# Reading an antibody interface on a cupin domain protein

The surface that this antibody Fv covered on its target, a cupin domain protein, was a patch of strands and connecting loops. At its center, a turn and the strand after it presented neighboring glutamates followed by lysines. Around them lay isoleucines, valines, prolines and further charged side chains.

Target sequence: MFENDKVQVAHITLKPGEQLKKHVTPRDVLFYVLEGTGIVEIGEEKKEVGKDTLIGSPAKIPHRWYNQSAGTLTVLLLKLS

Starting design: VH: QVQLVQSGAEVKKPGSSVKVSCKASGGSFTDFYMHWVRQAPGQGLEWIGRIDPNDGETNYNQKFKGRATITADKSTSTAYMELSSLRSEDTAVYYCARYGGILEGEKGYWGQGTLVTVSS VL: QIQLTQSPSSLSASVGDRVTITCSASSSVAYMYWYQQKPGKAPKAWIYYTSRLDSGVPSRFSGSGSGTDYTLTISSLQPEDFATYYCQQGGIDTFTFGGGTKVEIK

Predicted starting complex, target first:
Amino acid sequence: MFENDKVQVAHITLKPGEQLKKHVTPRDVLFYVLEGTGIVEIGEEKKEVGKDTLIGSPAKIPHRWYNQSAGTLTVLLLKLS
Amino acid sequence: QVQLVQSGAEVKKPGSSVKVSCKASGGSFTDFYMHWVRQAPGQGLEWIGRIDPNDGETNYNQKFKGRATITADKSTSTAYMELSSLRSEDTAVYYCARYGGILEGEKGYWGQGTLVTVSS
Amino acid sequence: QIQLTQSPSSLSASVGDRVTITCSASSSVAYMYWYQQKPGKAPKAWIYYTSRLDSGVPSRFSGSGSGTDYTLTISSLQPEDFATYYCQQGGIDTFTFGGGTKVEIK
Repeated sequence: MFENDKVQVAHITLKPGEQLKKHVTPRDVLFYVLEGTGIVEIGEEKKEVGKDTLIGSPAKIPHRWYNQSAGTLTVLLLKLS
Repeated sequence: QVQLVQSGAEVKKPGSSVKVSCKASGGSFTDFYMHWVRQAPGQGLEWIGRIDPNDGETNYNQKFKGRATITADKSTSTAYMELSSLRSEDTAVYYCARYGGILEGEKGYWGQGTLVTVSS
Repeated sequence: QIQLTQSPSSLSASVGDRVTITCSASSSVAYMYWYQQKPGKAPKAWIYYTSRLDSGVPSRFSGSGSGTDYTLTISSLQPEDFATYYCQQGGIDTFTFGGGTKVEIK
């Protein structure tokens, strides 16, 4: 995990059937899929995404992740200032 | 093009139930929440609740908890809203709606509305 | 539950006027949706996530705001813009509509 005044970098790992519960962040977030396939929800919309996909999640809009696949989902996240 | 087509008008007696359907076509049914909204004659819009068609998760306006049941059938791309213990105050046009998104679905869509009349 | 107060509840304006409608929330909200409704018709999605125009909405419309105070603005009112406009907020799991603002011909 990396953090300074401008950016926080972390990653999320979801086993099959796990999810990141819906929540809101005050910062813009970038998600980048490192491994696997998952469903990202941004506001009212969901999309299935796989490795090497970049997804923007604007500040204050709810987001959620699901892993409905048989493999591990690993997502890099960057919280921006 | 996404279309939301609702079932026809209904006349109901107090104390009965109504089930309104909303069939989606022209887009992904499971990628968006489906909302139900009503409008009594001469009044504003009132949110009833929503469903995630992907897993059936629902959220309801507290006013309708215990009376409203929202469901979805992925195989027919159809959402349903059932309202029980009807009263004359439930007379309204009932709408299904899908809101615009950031990813692919940038446009929101509304059904044509279903008039439900509750009279003795 | 968050309550939304739209102001004004109605207004009369002439073609070409600049019109501003406000939506005030009882507590801070993240974003605002806006809808246009003409008599006898279903509402139409108009603005989502505060400032993003829905597809096909004319560029004379704009949305802005943050926290508790949000606005819909029409830079030069046109005959087809006479309608009732509703704001709506959404949180994580609940949504609330404002009472509506009717825009009428003067």

Every statement about binding here came from a computed assessment of a modelled structure, and nothing was measured. Antibody residues carry the prefix H: for the heavy chain or L: for the light chain and are numbered sequentially along each; target residues have no prefix. Each mutant was built on the baseline, the best design up to that point, and compared with it.

## 1. H:Asn54 and L:Ala30

The first mutant combined H:asparagine 54 to phenylalanine, in CDR-H2, with L:alanine 30 to leucine, in CDR-L1. The asparagine had only grazed Ile39, Lys46 and Gln68, while the alanine had rested against Lys60.

The pair made a better predicted binder and became the baseline. H:Phe54 lay against Ile39, Lys46, Tyr66 and Gln68, and L:Leu30 met Val24 instead of Lys60. Both probably buried more nonpolar surface, but their contributions could not be separated.

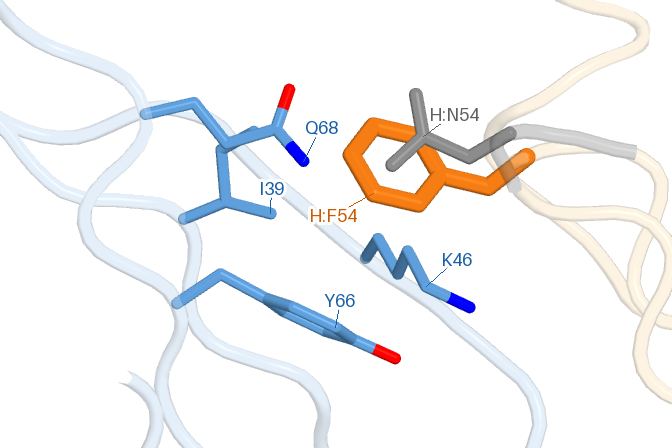
H:asparagine 54 to phenylalanine, with the old side chain in gray, the new one in orange, and target residues Ile39, Lys46, Tyr66 and Gln68 in blue. In every panel, a dashed line is a polar contact in that particular model; the text goes by what most predictions agree on, which may be fewer bonds.

## 2. H:Asp52

Changing H:aspartate 52 to tyrosine replaced a CDR-H2 residue that had formed salt bridges with Lys46 and Arg64 while sitting near the like charge of Glu41.

The calculation strongly disfavored this mutant, and it was dropped. No reliable bound arrangement emerged, so its contacts were unknown. Plausibly, a bulky neutral ring could not stand in for a small acid between basic partners.

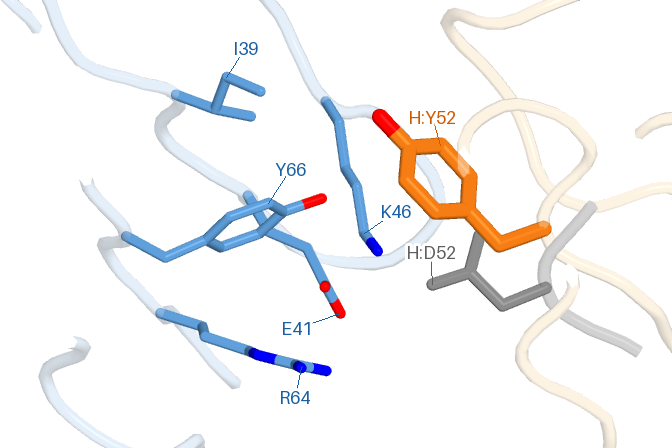
H:aspartate 52 to tyrosine, shown with Ile39, Glu41, Lys46, Arg64 and Tyr66.

## 3. H:Glu104

In CDR-H3, H:glutamate 104 to arginine reversed a charge. The glutamate had leaned on Lys47 and formed a salt bridge with it, while its backbone hydrogen-bonded to Glu45.

This mutant was expected to be a much stronger binder and was carried forward. The arginine kept the backbone bond and the contact with Lys47, lay along Glu45 in a salt bridge, and hydrogen-bonded to the Lys46 backbone. Elsewhere, H:Tyr99 eased away from Glu44. The gain may have come from removing a negative charge near Glu45, from the new contacts, or from both.

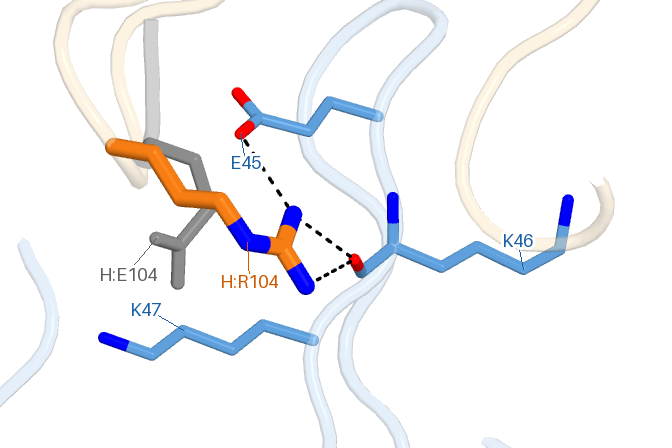
H:glutamate 104 to arginine, beside Glu45, Lys46 and Lys47.

## 4. L:Ile92

The substitution of L:isoleucine 92 to glutamate put an acid in CDR-L3, where the isoleucine had touched Lys22 and Val24.

Predicted binding hardly moved, and the baseline stood. The glutamate reached Val24 but made no salt bridge with Lys22. Placing an opposite charge near a flexible lysine was evidently not enough to pair them.

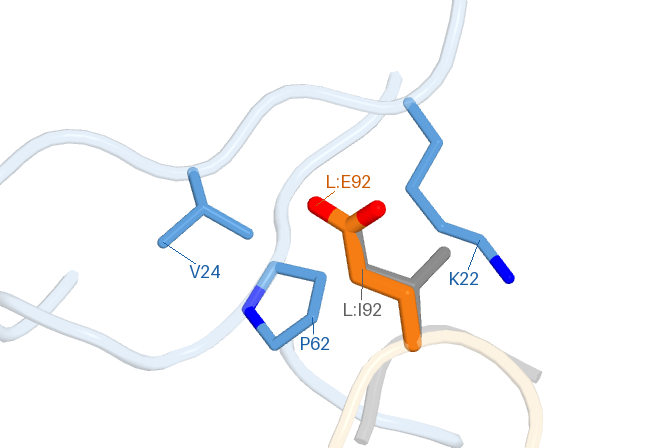
L:isoleucine 92 to glutamate, with Lys22, Val24 and Pro62.

## 5. H:Leu103

Next came H:leucine 103 to isoleucine, in CDR-H3. The leucine had nestled among Val40, Ile42, Glu45, Lys46 and Lys47, its backbone bonded to Glu45.

The calculation had no real preference, so leucine stayed. Isoleucine kept the backbone bond but let go of Val40 and Lys46. Meanwhile H:Tyr99 met Glu44, H:Ile102 met Ile61, and L:Tyr49 hydrogen-bonded to the Glu44 backbone. These adjustments may have offset the losses.

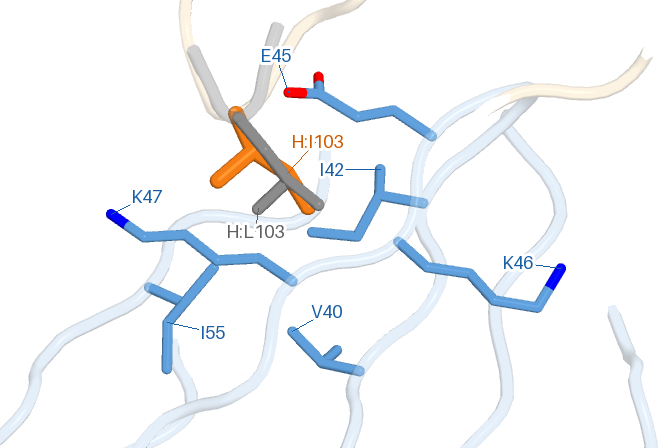
H:leucine 103 to isoleucine, among Val40, Ile42, Glu45, Lys46, Lys47 and Ile55.

## 6. H:Tyr99

Near the base of CDR-H3, H:tyrosine 99 to proline replaced a residue that by then only brushed Glu44.

The calculation favored the proline, which joined the baseline. It sat directly against Glu44. Because proline restricts its own backbone, it may also have steadied the loop in a shape suited to the target's turn.

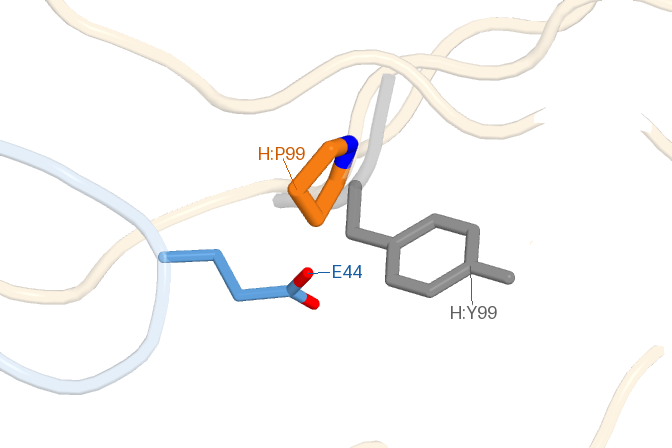
H:tyrosine 99 to proline, next to Glu44.

## 7. L:Ile92

The change of L:isoleucine 92 to glutamate was repeated, now with H:Pro99 present. The isoleucine had still been in contact with Lys22 and Val24.

The mutant was neither a better nor a poorer predicted binder and was not kept. This time the glutamate held no lasting contact with the target, suggesting that the isoleucine's packing contributed little.

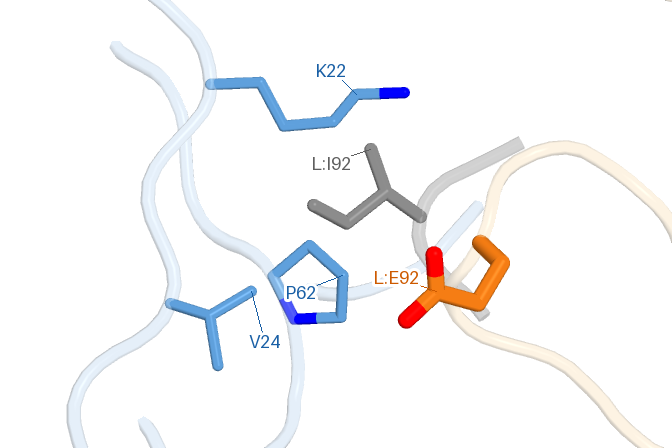
L:isoleucine 92 to glutamate, near Lys22, Val24 and Pro62.

## 8. H:Ile102 and L:Phe95

This mutant paired H:isoleucine 102 to leucine, in CDR-H3, with L:phenylalanine 95 to tyrosine, in CDR-L3. The isoleucine had touched Ile42 and Pro58 and bonded to Glu45 through its backbone; the phenylalanine had bordered Glu44.

Expected binding was about the same, and neither substitution was retained. H:Leu102 lost only Ile42. L:Tyr95 added a hydrogen bond to Glu44, but that glutamate lost its packing with H:His35 and its salt bridge with H:Arg50. Glu44 appeared to have traded partners for no net gain.

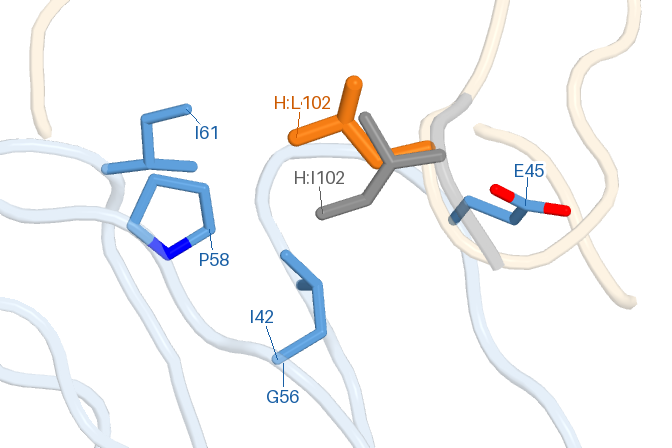
H:isoleucine 102 to leucine, with Ile42, Glu45, Gly56, Pro58 and Ile61.

## 9. H:Pro99

With H:proline 99 to leucine, a branched side chain replaced the ring that had rested on Glu44.

The result was a far poorer predicted binder, so proline remained. Leucine also touched Glu44, and the contacts therefore did not explain the drop. An altered loop shape was one possibility.

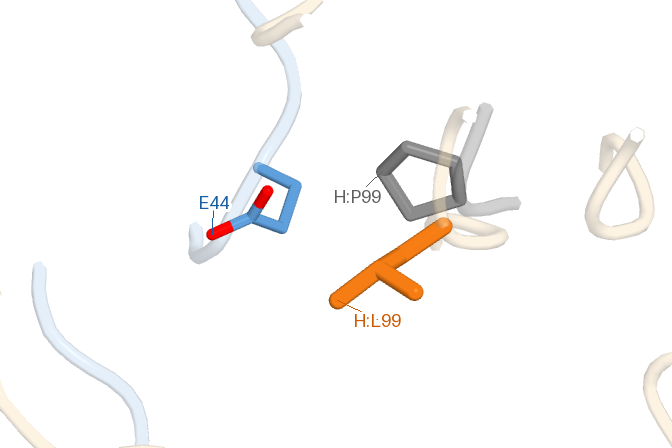
H:proline 99 to leucine, beside Glu44.

## 10. H:Arg104

Changing H:arginine 104 to glutamine neutralized the residue that had paired with Glu45, touched Lys47 and bonded to the Lys46 backbone.

The two designs came out roughly level in the calculation, and arginine was kept. Glutamine preserved all of the arginine's contacts except the salt bridge, although H:Ile102 slipped off Ile42. The earlier gain here therefore probably owed less to positive charge than to removing the acid or reaching the Lys46 backbone.

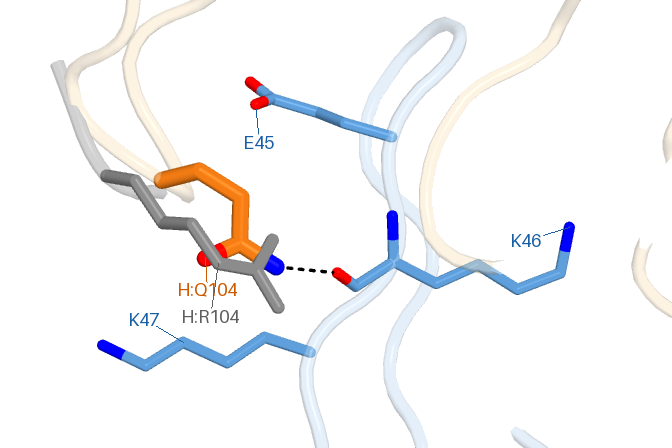
H:arginine 104 to glutamine, alongside Glu45, Lys46 and Lys47.

## 11. L:Gly91

In CDR-L3, L:glycine 91 to lysine added a long side chain where there had been only a glancing contact with Pro62.

Predicted binding was essentially unchanged, as was the baseline. The lysine found no stable partner on the target, while L:Tyr31 lost Ile61 and L:Ile92 lost Lys22. Those light-chain contacts seemed to carry little weight.

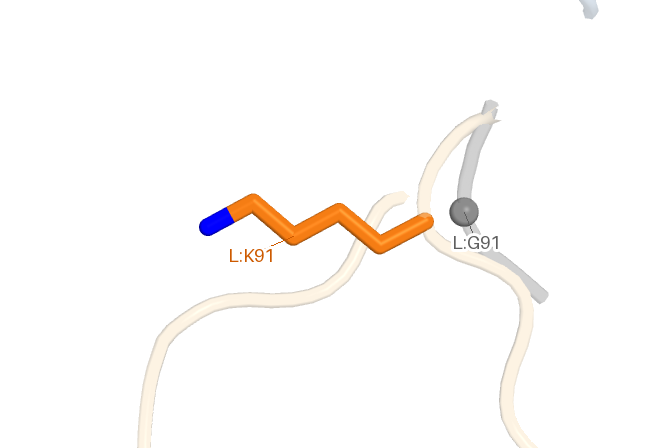
L:glycine 91 to lysine, with no target residue near enough to draw.

## 12. H:Phe32

The substitution of H:phenylalanine 32 to glutamate altered a CDR-H1 residue that had lain against Glu45.

This mutant was expected to be a much weaker binder and was set aside. It could not be placed on the target with any certainty. A likely cause was the loss of aromatic packing, compounded by an acid facing Glu45.

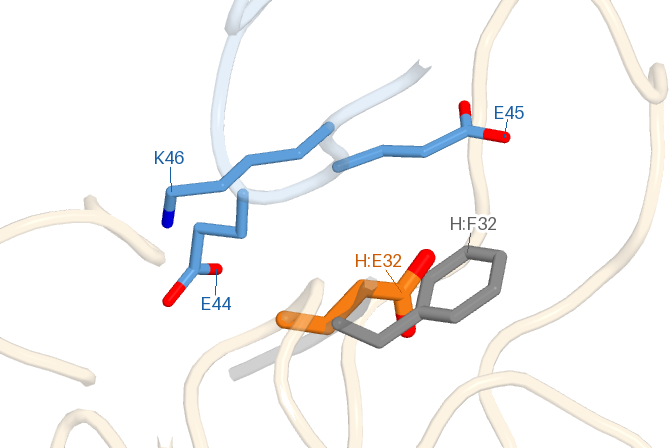
H:phenylalanine 32 to glutamate, overlaid on the earlier design's pose, with Glu44, Glu45 and Lys46.

## 13. H:Leu103

Changing H:leucine 103 to tryptophan enlarged the side chain that had contacted Val40, Ile42 and the stretch from Glu45 to Lys47.

The calculation disfavored it, and leucine stayed. Tryptophan reached Ile55 but lost Ile42, and the backbones of H:Trp103 and H:Arg104 no longer bonded to Glu45. H:Ile102 also left Ile42, and L:Tyr31 left Ile61. The large ring probably pushed the loop out of its hydrogen-bonding position.

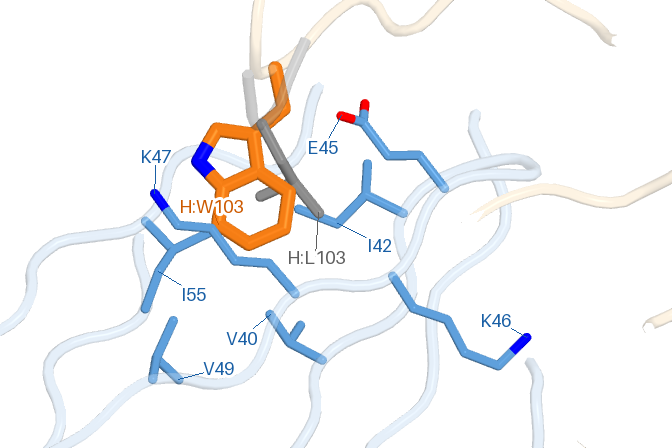
H:leucine 103 to tryptophan, among Val40, Ile42, Glu45, Lys46, Lys47, Val49 and Ile55.

## 14. L:Asp54

In CDR-L2, L:aspartate 54 to glutamate lengthened an acid that had made no persistent contact with the target.

The calculation was indifferent, and the baseline held. Glutamate likewise stayed clear of the target, which presumably explained the lack of effect.

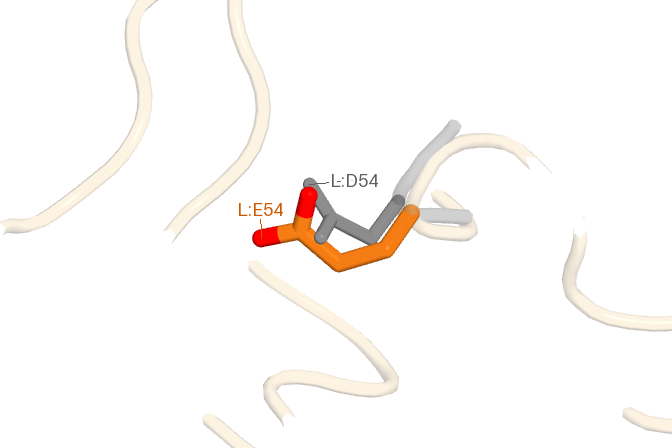
L:aspartate 54 to glutamate, with no target residue within drawing range.

## 15. H:Asp31 and H:Leu103

Here H:aspartate 31 to asparagine, in CDR-H1, accompanied H:leucine 103 to tyrosine. The aspartate had rested on Lys46 and shared a backbone-to-backbone hydrogen bond with it. The leucine had occupied its site between Val40, Ile42 and Glu45 to Lys47.

Together they gave a poorer predicted binder, and both were discarded. H:Asn31 kept the hydrogen bond but lost the packing. H:Tyr103 lost Val40, Lys46 and its backbone bond to Glu45; H:Arg104 lost its own backbone bond and packing there; and H:Ile102 shifted from Pro58 to Ile61. The resemblance to the tryptophan mutant suggested aromatic crowding, though the CDR-H1 substitution could have contributed.

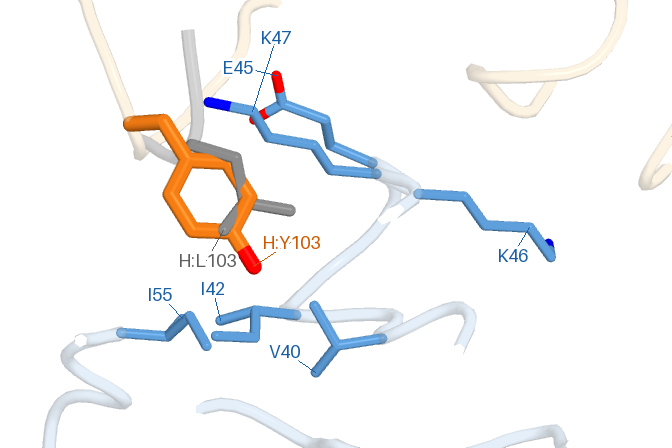
H:leucine 103 to tyrosine, with Val40, Ile42, Glu45, Lys46, Lys47 and Ile55.

## 16. L:Leu30

With L:leucine 30 to threonine, a smaller, polar residue replaced the one that had touched Val24.

The mutant was expected to bind about as well as the baseline, which kept its leucine. Threonine met Lys60, as alanine once had, while L:Tyr31 lost Pro62 and L:Ile92 lost Lys22. This tolerance hinted that H:Phe54 mattered more in the first mutant, although it was never tested alone.

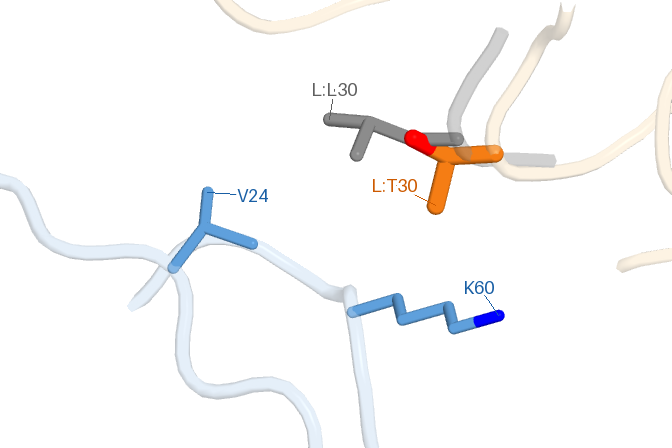
L:leucine 30 to threonine, shown with Val24 and Lys60.

## What the predictions favored

The best design came from mutant 6 and was a far better predicted binder than the start, with a confidently modelled interface. It carried H:Phe54, H:Pro99, H:Arg104 and L:Leu30.

Final design: VH: QVQLVQSGAEVKKPGSSVKVSCKASGGSFTDFYMHWVRQAPGQGLEWIGRIDPFDGETNYNQKFKGRATITADKSTSTAYMELSSLRSEDTAVYYCARPGGILRGEKGYWGQGTLVTVSS VL: QIQLTQSPSSLSASVGDRVTITCSASSSVLYMYWYQQKPGKAPKAWIYYTSRLDSGVPSRFSGSGSGTDYTLTISSLQPEDFATYYCQQGGIDTFTFGGGTKVEIK

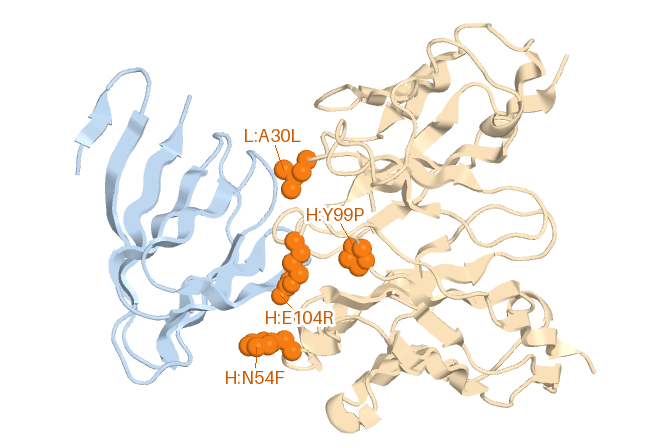
The whole final complex, with the target in pale blue, the antibody in pale orange and the side chains that differ from the start as orange spheres.

The predictions favored a binder whose heavy chain gripped the target from Glu44 to Lys47. The backbone of H:Ile102, H:Leu103 and H:Arg104 hydrogen-bonded to Glu45. This loop fared best with proline at H:99, a medium aliphatic residue such as leucine or isoleucine at H:103, and a long hydrogen-bond donor such as arginine or glutamine at H:104.

Around it, the calculation preferred phenylalanine at H:32 against Glu45 and a small acid at H:52 paired with Lys46. An aromatic ring at H:54, over Ile39 and Tyr66, probably helped. H:Tyr33, H:His35 and H:Arg50 surrounded Glu44, and H:Glu57 paired with Arg64, but none of these was varied. The light-chain positions tried appeared more forgiving.

The substitutions to avoid, according to the predictions, were acids near Glu45 at H:32 or H:104, tyrosine at H:52, leucine or tyrosine at H:99, and large aromatics at H:103, which appeared to disturb the backbone hydrogen bonds of CDR-H3.